# Mutating an antibody Fv against a CBS domain-containing protein

The starting design was an antibody Fv that sat across strands, loops and a helix of a CBS domain-containing protein from Eubacteriales, using both its heavy chain (HC) and its light chain (LC).

Target sequence: MRVMDIMSTDVSWVDPAAKVTDIAKMMRDKNIGAVPVVQVGKVLGIITDRDIVLRVIASNKDVNQVTAEQCMTADPICIDGTQDIDTVAETMAEYQVKRLPVLNKGQIIGVIALGDLAIEDIHINEAGEALNGISRGISH

Starting design: VH: EVQLLESGGGLVQPGGSLRLSCAASGFTFSLSIMTWVRQAPGKGLEWVSSISSGGSSTYYADSVKGRFTISRDNSKNTLYLQMNSLRAEDTAVYYCAKYSQWSVGGATIDLWGRGTLVTVSS VL: DIQMTQSPSSLSASVGDRVTITCRASQSVNIFLNWYQQKPGKAPKLLIYAASKLQSGVPSRFSGSGSGTDFTLTISSLQPEDFATYYCQQGSSYPLTFGQGTKLEIK

Predicted starting complex, target first:
Amino acid sequence: MRVMDIMSTDVSWVDPAAKVTDIAKMMRDKNIGAVPVVQVGKVLGIITDRDIVLRVIASNKDVNQVTAEQCMTADPICIDGTQDIDTVAETMAEYQVKRLPVLNKGQIIGVIALGDLAIEDIHINEAGEALNGISRGISH
Amino acid sequence: EVQLLESGGGLVQPGGSLRLSCAASGFTFSLSIMTWVRQAPGKGLEWVSSISSGGSSTYYADSVKGRFTISRDNSKNTLYLQMNSLRAEDTAVYYCAKYSQWSVGGATIDLWGRGTLVTVSS
Amino acid sequence: DIQMTQSPSSLSASVGDRVTITCRASQSVNIFLNWYQQKPGKAPKLLIYAASKLQSGVPSRFSGSGSGTDFTLTISSLQPEDFATYYCQQGSSYPLTFGQGTKLEIK
């Protein structure tokens, strides 16, 4: 079973110039904590609600002036859509992430989340291992 | 209601200028990448220009680069196209258009305005 | 720049026919190929995005396929209201480019 067979293809994303206040509203309205930052198919980074709290609010920056590219984590870990989904859980645990952008030929085609693995009965153990790594805060 | 409404088209002589406006409603304009696409009478569609959600990145077709300027005012939910040094070949219907926020990564236009006609003639 | 070539440039068909329109890119556009329908005097309307995904509100007789450089729009059973011009468009890179269009006439 390939990553592209179970990934989400209706993905909310923002361009690098989006303001963090608008992104926070999007996160609230869609109940999501991480948003890919994308420029015409190319993933530049990921912005999280934690990034906004730590890099904008806690750093006393003007929330009305900060953009996605200024707040995001650049060059995110991604996975290729043709890879086997067993690889996904290992990658999530190694890099302590719950979501991975899915690429085909270097361009984003979807997002796979830890919950997508847990819904597939054959990967319950792999999802459990990824969650254990994320919960401890260190991937091994 | 989700819509785009263009204005500012008309008749202008070669070398003249026009400013097109596009009023947006019913969606989060400040998160949307906006685009102008034109269509000469009896011809196909031609991408003209795009602008990032915050306005800091702009892109132009080679045929208009240096003559046209795309801009936006997010406080007014309005997109603009300043067209200078107009030529007969700029005669077209100009459509205001919006990229989809829900398609993965690629530039997909999911909302089009009605268009405004620009005629460049002596 | 990525050139988009549509075929045929025009075509006549009868109600109920299966119609196929093709689009070829000069280099890979991955899955980022869109199809639009335009009726005379109207703005274009999105039909298919990401090569094969049907836009909301579009009849299921429309379908898209392909990836990379070769793409197909299919109308499984042509209806009278399908008289229009059809355009493909690559959304993979700037400058965004459209095919030259396919005019579909109903006999």

Residues are numbered sequentially along each chain, and those labelled HC or LC belong to the binder. HC Ile33 lay against target Trp13 and Asp15, while HC Ser53 hydrogen-bonded to that aspartate. In CDR-H3, HC Val104 nestled among target Thr9, Val11, Ile108, Ile109 and Gly110. LC Ile31 and LC Phe32 rested on target Ile109 and Gln107, respectively.

All structures and outcomes here came from computational prediction, not from measurement.

## LC F32S

Predicted binding by the LC F32S variant surpassed that of the starting design. The CDR-L1 phenylalanine had leaned on target Gln107, whereas serine hydrogen-bonded to it, which may better suit a polar amide. Elsewhere, HC Leu31 reached target Met26, although the bonds from HC Gly105 to target Gly41 and from LC Ser92 to target Gln107 disappeared. This variant became the incumbent, the best design so far and the parent of the next.

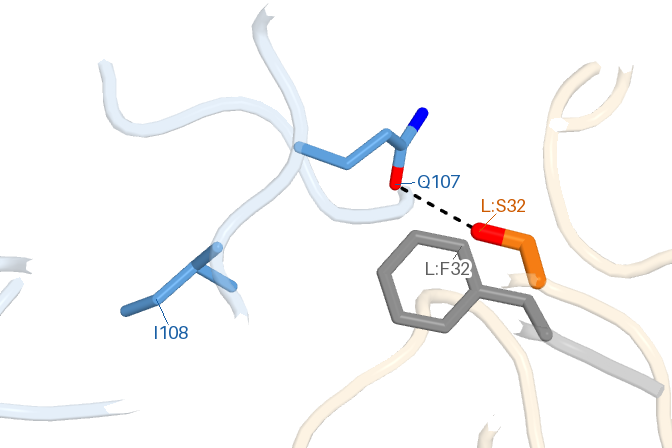
LC F32S beside target Gln107 and Ile108, with the old side chain in gray, the new one in orange and target residues in blue. Throughout, dashed lines are the polar contacts of just the one model drawn; the text counts only contacts that most of the models share.

## LC S92E

In the modelled complex, the LC S92E variant bound about as favorably as the incumbent. The CDR-L3 serine had only grazed target Val40 and Gln107. Glutamate formed a salt bridge with target Lys42 and a hydrogen bond to target Gln107, but the cost of stripping water from its charge may have cancelled these gains. Serine was retained.

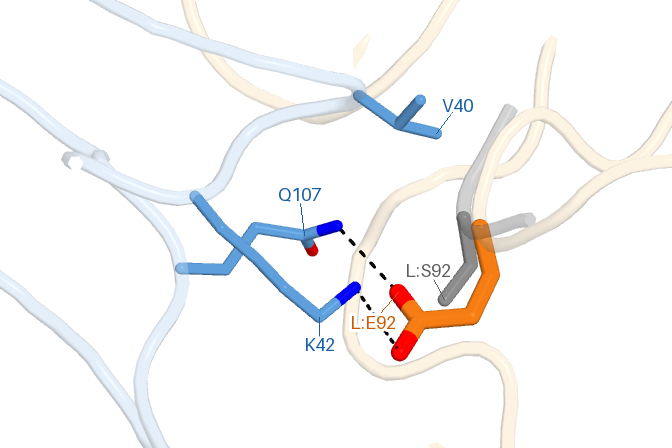
LC S92E with target Val40, Lys42 and Gln107.

## HC S56M

When HC S56M was introduced, predicted binding declined sharply. The CDR-H2 serine had brushed target Ala17. Methionine found no stable partner, and HC Tyr59 lost its hydrogen bond to target Gln39. The longer side chain may have disturbed the loop, though the contacts hardly explain so large a drop. The mutation was discarded.

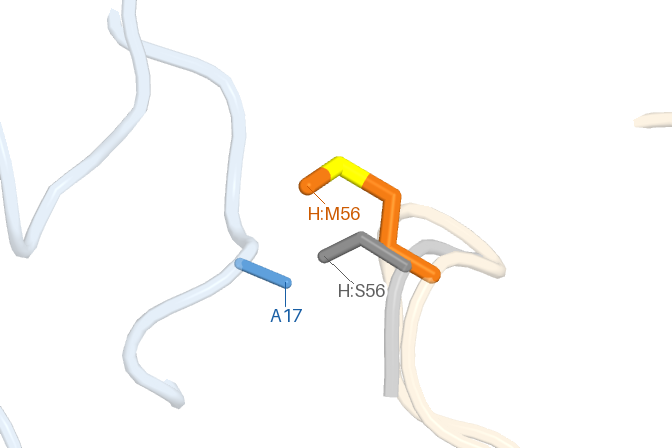
HC S56M near target Ala17.

## HC L31F

HC L31F was predicted to weaken binding. In CDR-H1, leucine had packed against Asp22 and Met26 of the target helix. Phenylalanine kept those partners and added target Lys25, but HC Ser53 lost its bond to the backbone of target Ala18. Accommodating the ring perhaps shifted the neighboring loop. Leucine stayed.

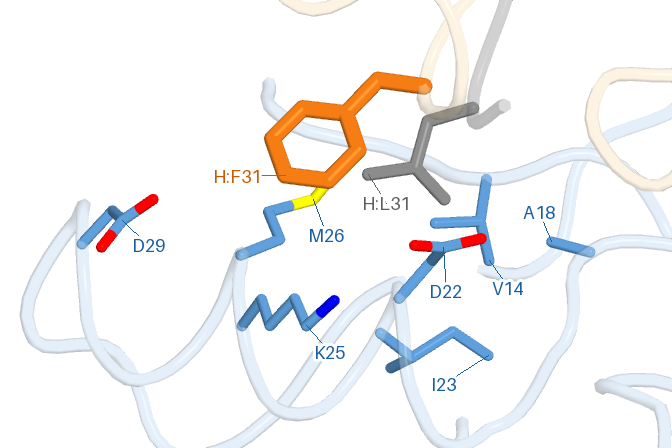
HC L31F among target residues including Asp22, Lys25 and Met26.

## HC I33A and HC W102L

Together, HC I33A and HC W102L gave what was predicted to be a far poorer binder than the incumbent. Alanine gave up the isoleucine's packing against target Trp13 and Asp15. Leucine preserved the tryptophan's contact with target Ser12 but not with target Lys30. New hydrogen bonds from HC Gln101 to target Trp13 and from LC Tyr49 to target Asp10 apparently could not offset the lost packing. Neither mutation could be blamed alone, and both were dropped.

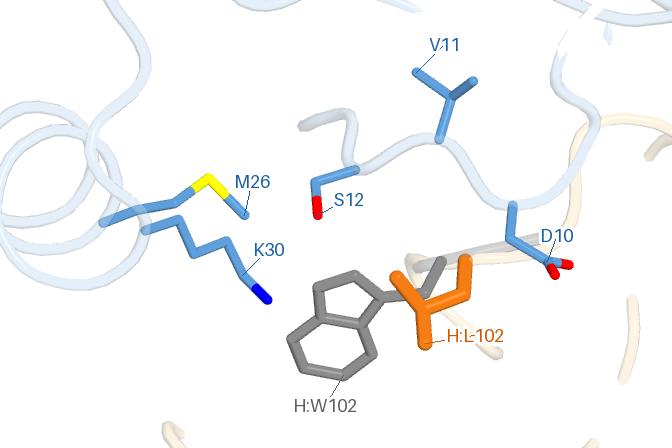
HC W102L with target Asp10, Val11, Ser12, Met26 and Lys30.

## HC S103G

Computed binding by the HC S103G variant exceeded that of the incumbent. The serine's backbone had hydrogen-bonded to target Trp13, while glycine paired its backbone with that of target Val11. Glycine allows conformations that other residues resist, which may have let CDR-H3 settle against this target loop. The variant became the incumbent.

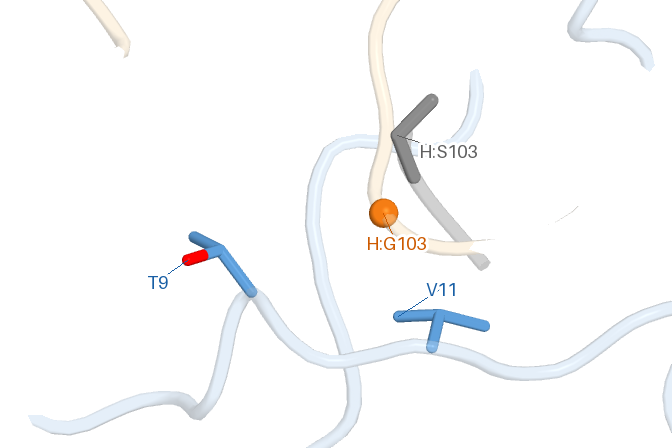
HC S103G with target Thr9 and Val11.

## HC V104S

The HC V104S variant bound less favorably than the incumbent in the model. Valine had packed against target Thr9 and Ile109, but serine merely skimmed target Trp13 and Ile108. HC Gly105 regained its backbone bond to target Gly41, yet the loss of nonpolar contact probably mattered more. Valine was kept.

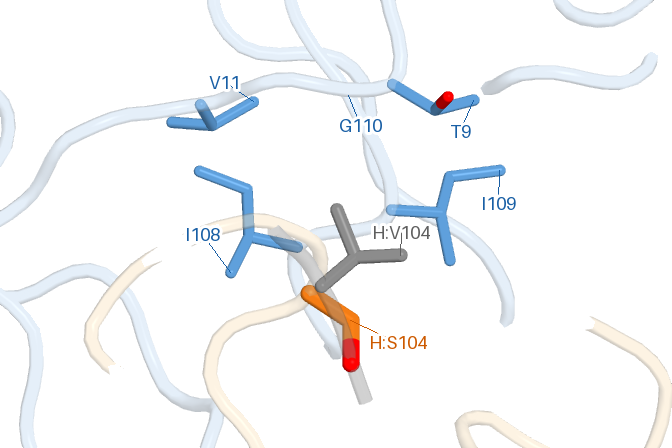
HC V104S with target Thr9, Val11, Ile108, Ile109 and Gly110.

## LC I31L

With LC I31L in place, modelled binding declined. Isoleucine had rested on target Ile109, whereas leucine made only glancing contact with target Asn104 and Gln107. LC Asn30 gained packing against target Lys105 but lost its bond to the backbone of target Asn104, and HC Val104 parted from target Thr9. Since leucine and isoleucine are isomers, the position of the branch was the likely cause. Isoleucine remained.

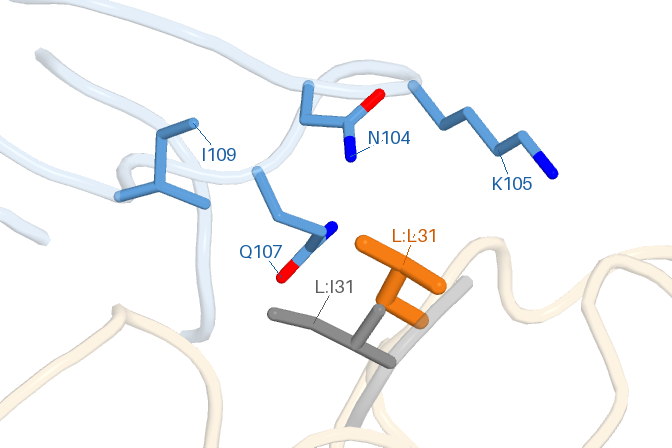
LC I31L with target Asn104, Lys105, Gln107 and Ile109.

## HC I33R

HC I33R was predicted to weaken binding greatly. Isoleucine had lain against target Trp13 and Asp15. Arginine could in principle pair with the aspartate, but the variant could not be placed reliably on the target, so its contacts offered no explanation. A long, charged side chain may simply not fit here. The incumbent stood.

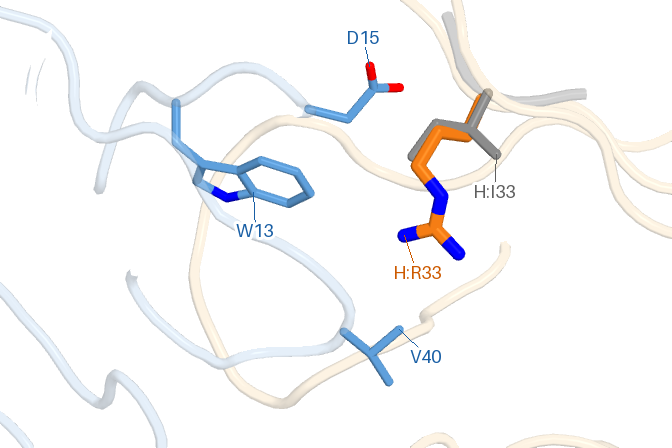
HC I33R with target Trp13, Asp15 and Val40.

## HC S52N

HC S52N gave a binder expected to be on par with the incumbent. Serine and asparagine alike barely reached target Asp15 and Ala17 from CDR-H2, so the exchange of small polar groups seemed to matter little. It was not adopted.

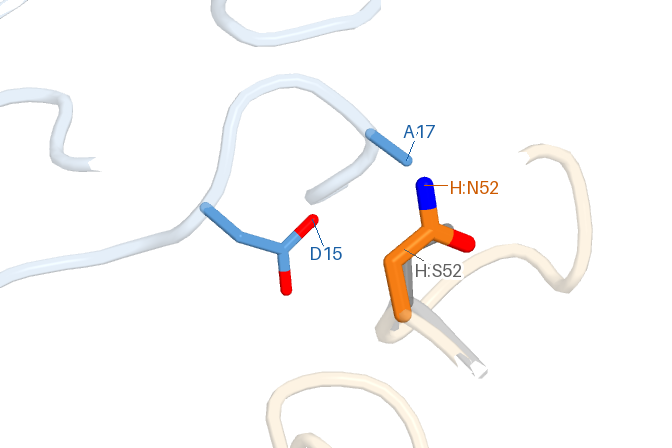
HC S52N near target Asp15 and Ala17.

## HC Q101N and HC W102F

Predicted binding by the variant carrying HC Q101N and HC W102F surpassed that of the incumbent. Asparagine, like glutamine, packed against target Trp13 and hydrogen-bonded to its backbone. The tryptophan had by now only a light touch on target Asp10 through Trp13, while phenylalanine packed against target Asp10 and Val11. The smaller ring may have fitted more closely, but neither mutation was tested alone. Both entered the incumbent.

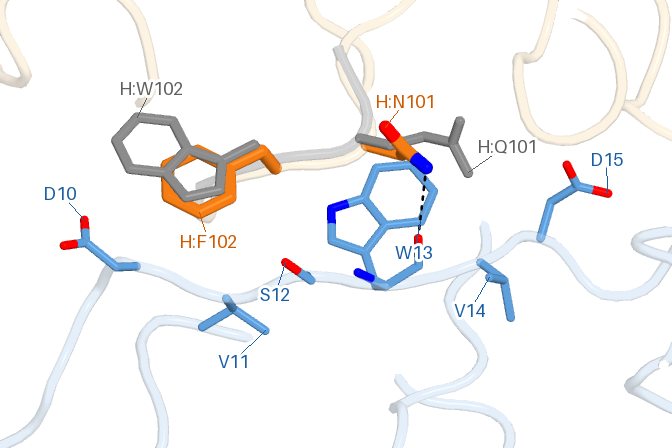
HC Q101N and HC W102F along target Asp10 through Asp15.

## LC G91L

In the modelled complex, the LC G91L variant bound less favorably than the incumbent. Glycine and leucine each scarcely met target Val40 from CDR-L3, and HC Phe102 even gained contact with target Ser12. The contacts therefore did not explain the decline. Glycine was retained.

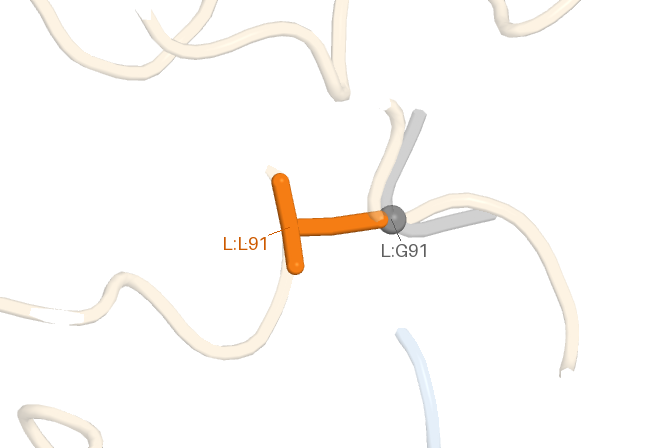
LC G91L, with no target residue near enough to be drawn.

## HC L31S

When HC L31S was introduced, computed binding fell. Serine lost the leucine's packing against target Met26 and hardly reached target Asp22. With phenylalanine also disfavored, this helix appeared to prefer a nonpolar partner of medium size. Leucine again stayed.

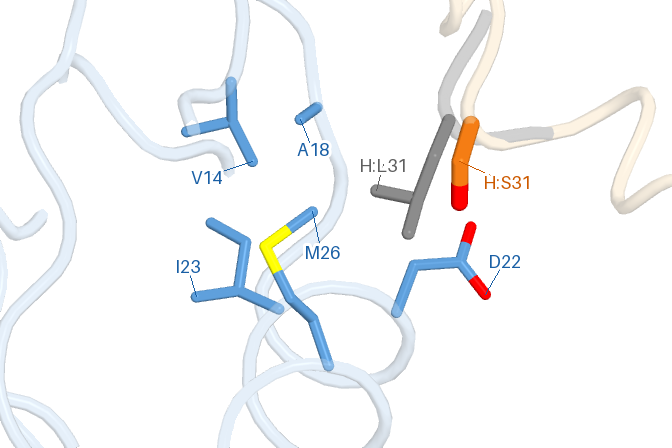
HC L31S among target residues including Asp22, Ile23 and Met26.

## HC I33H

HC I33H was predicted to weaken binding. Histidine hydrogen-bonded to target Asp15, and the backbone of LC Ile31 gained a bond to target Gln107, but the isoleucine's packing against target Trp13 and Asp15 vanished. Covering the indole ring seemed to be worth more than the added polar contacts. The mutation was discarded.

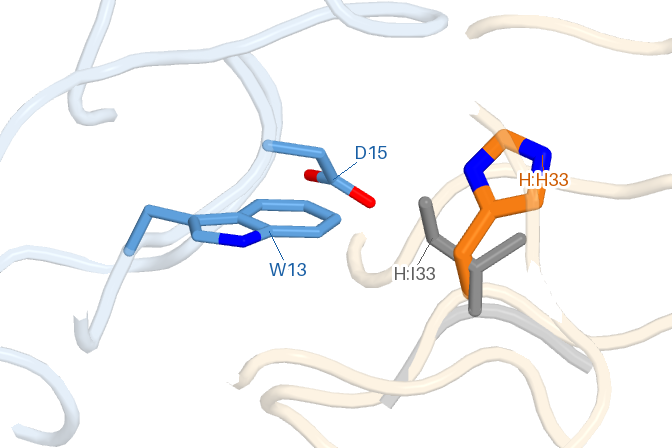
HC I33H with target Trp13 and Asp15.

## HC S30E and HC F102N

HC S30E with HC F102N gave a predicted binder roughly equal to the incumbent. Glutamate traded the serine's hydrogen bond to target Asp22 for packing that brought like charges close. Asparagine exchanged the ring's contacts with target Asp10 and Val11 for a hydrogen bond to target Ser12. The effects may have been small or may have offset each other. Neither mutation was carried forward.

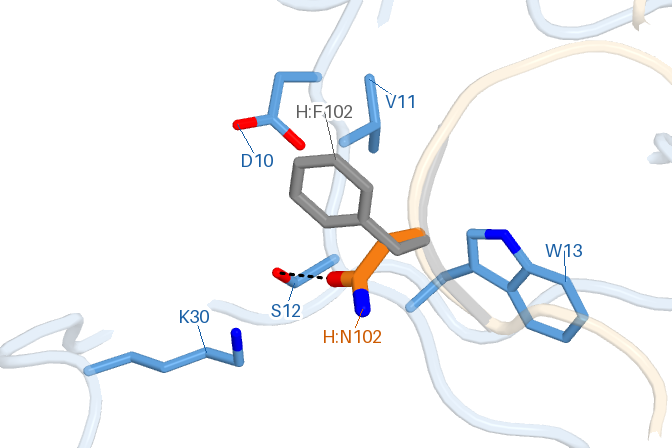
HC F102N with target Asp10 through Trp13 and Lys30.

## HC V104T

Modelled binding by the HC V104T variant trailed that of the incumbent. Valine had packed against target Thr9, Val11 and Ile109, while threonine only brushed target Trp13 and Ile108. Threonine has nearly the shape of valine, with a hydroxyl replacing a methyl, so this result and the one for serine suggested a need for nonpolar character. Valine was kept.

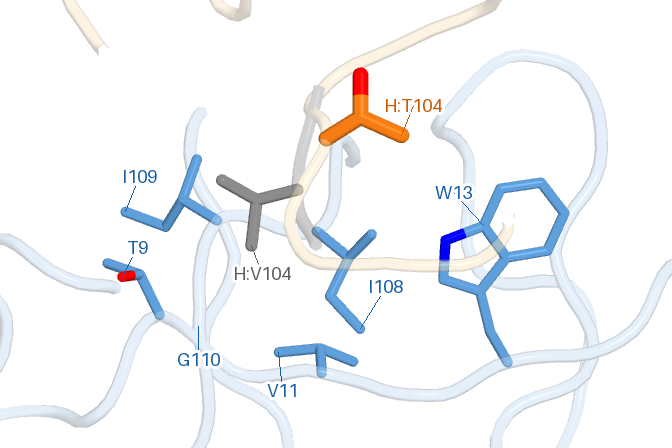
HC V104T among target residues including Thr9, Val11, Trp13, Ile108 and Ile109.

## The final design

The best design combined LC F32S, HC S103G, HC Q101N and HC W102F. Its interface was confidently modelled, and its predicted binding was far better than that of the starting design.

Final design: VH: EVQLLESGGGLVQPGGSLRLSCAASGFTFSLSIMTWVRQAPGKGLEWVSSISSGGSSTYYADSVKGRFTISRDNSKNTLYLQMNSLRAEDTAVYYCAKYSNFGVGGATIDLWGRGTLVTVSS VL: DIQMTQSPSSLSASVGDRVTITCRASQSVNISLNWYQQKPGKAPKLLIYAASKLQSGVPSRFSGSGSGTDFTLTISSLQPEDFATYYCQQGSSYPLTFGQGTKLEIK

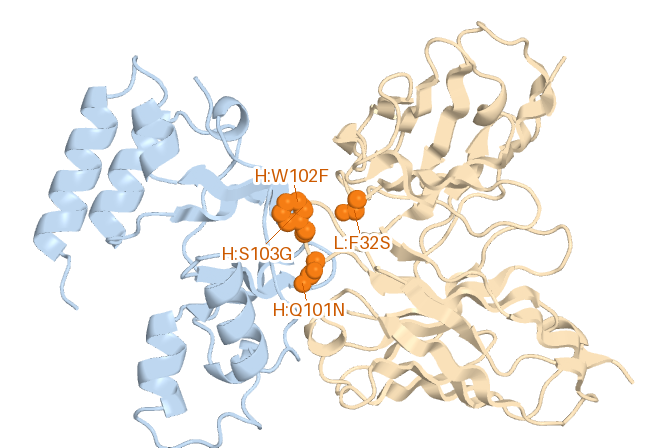
The whole final complex, with the target in pale blue, the binder in pale orange and side chains that differ from the start as orange spheres.

## What the target wants from a binder

The predictions favored aliphatic side chains of particular shapes: HC Ile33 on target Trp13, HC Leu31 on target Met26, HC Val104 among target Thr9, Val11 and Ile109, and LC Ile31 on that same Ile109. They also favored a CDR-H3 whose backbone bonded to the target's, through HC Asn101, HC Gly103 and HC Gly105 to target Trp13, Val11 and Ile108, respectively. HC Phe102 packed alongside, although a ring there did not appear essential. Small polar residues suited the polar sites, with LC Ser32 at target Gln107 and the unmutated HC Ser53 at target Asp15.

The predictions disfavored making the aliphatic anchors polar, enlarging them or moving their branches, as well as adding bulk at HC Ser56 or LC Gly91. An extra hydrogen bond or salt bridge was no guarantee of better predicted binding, least of all when an anchor's packing was lost.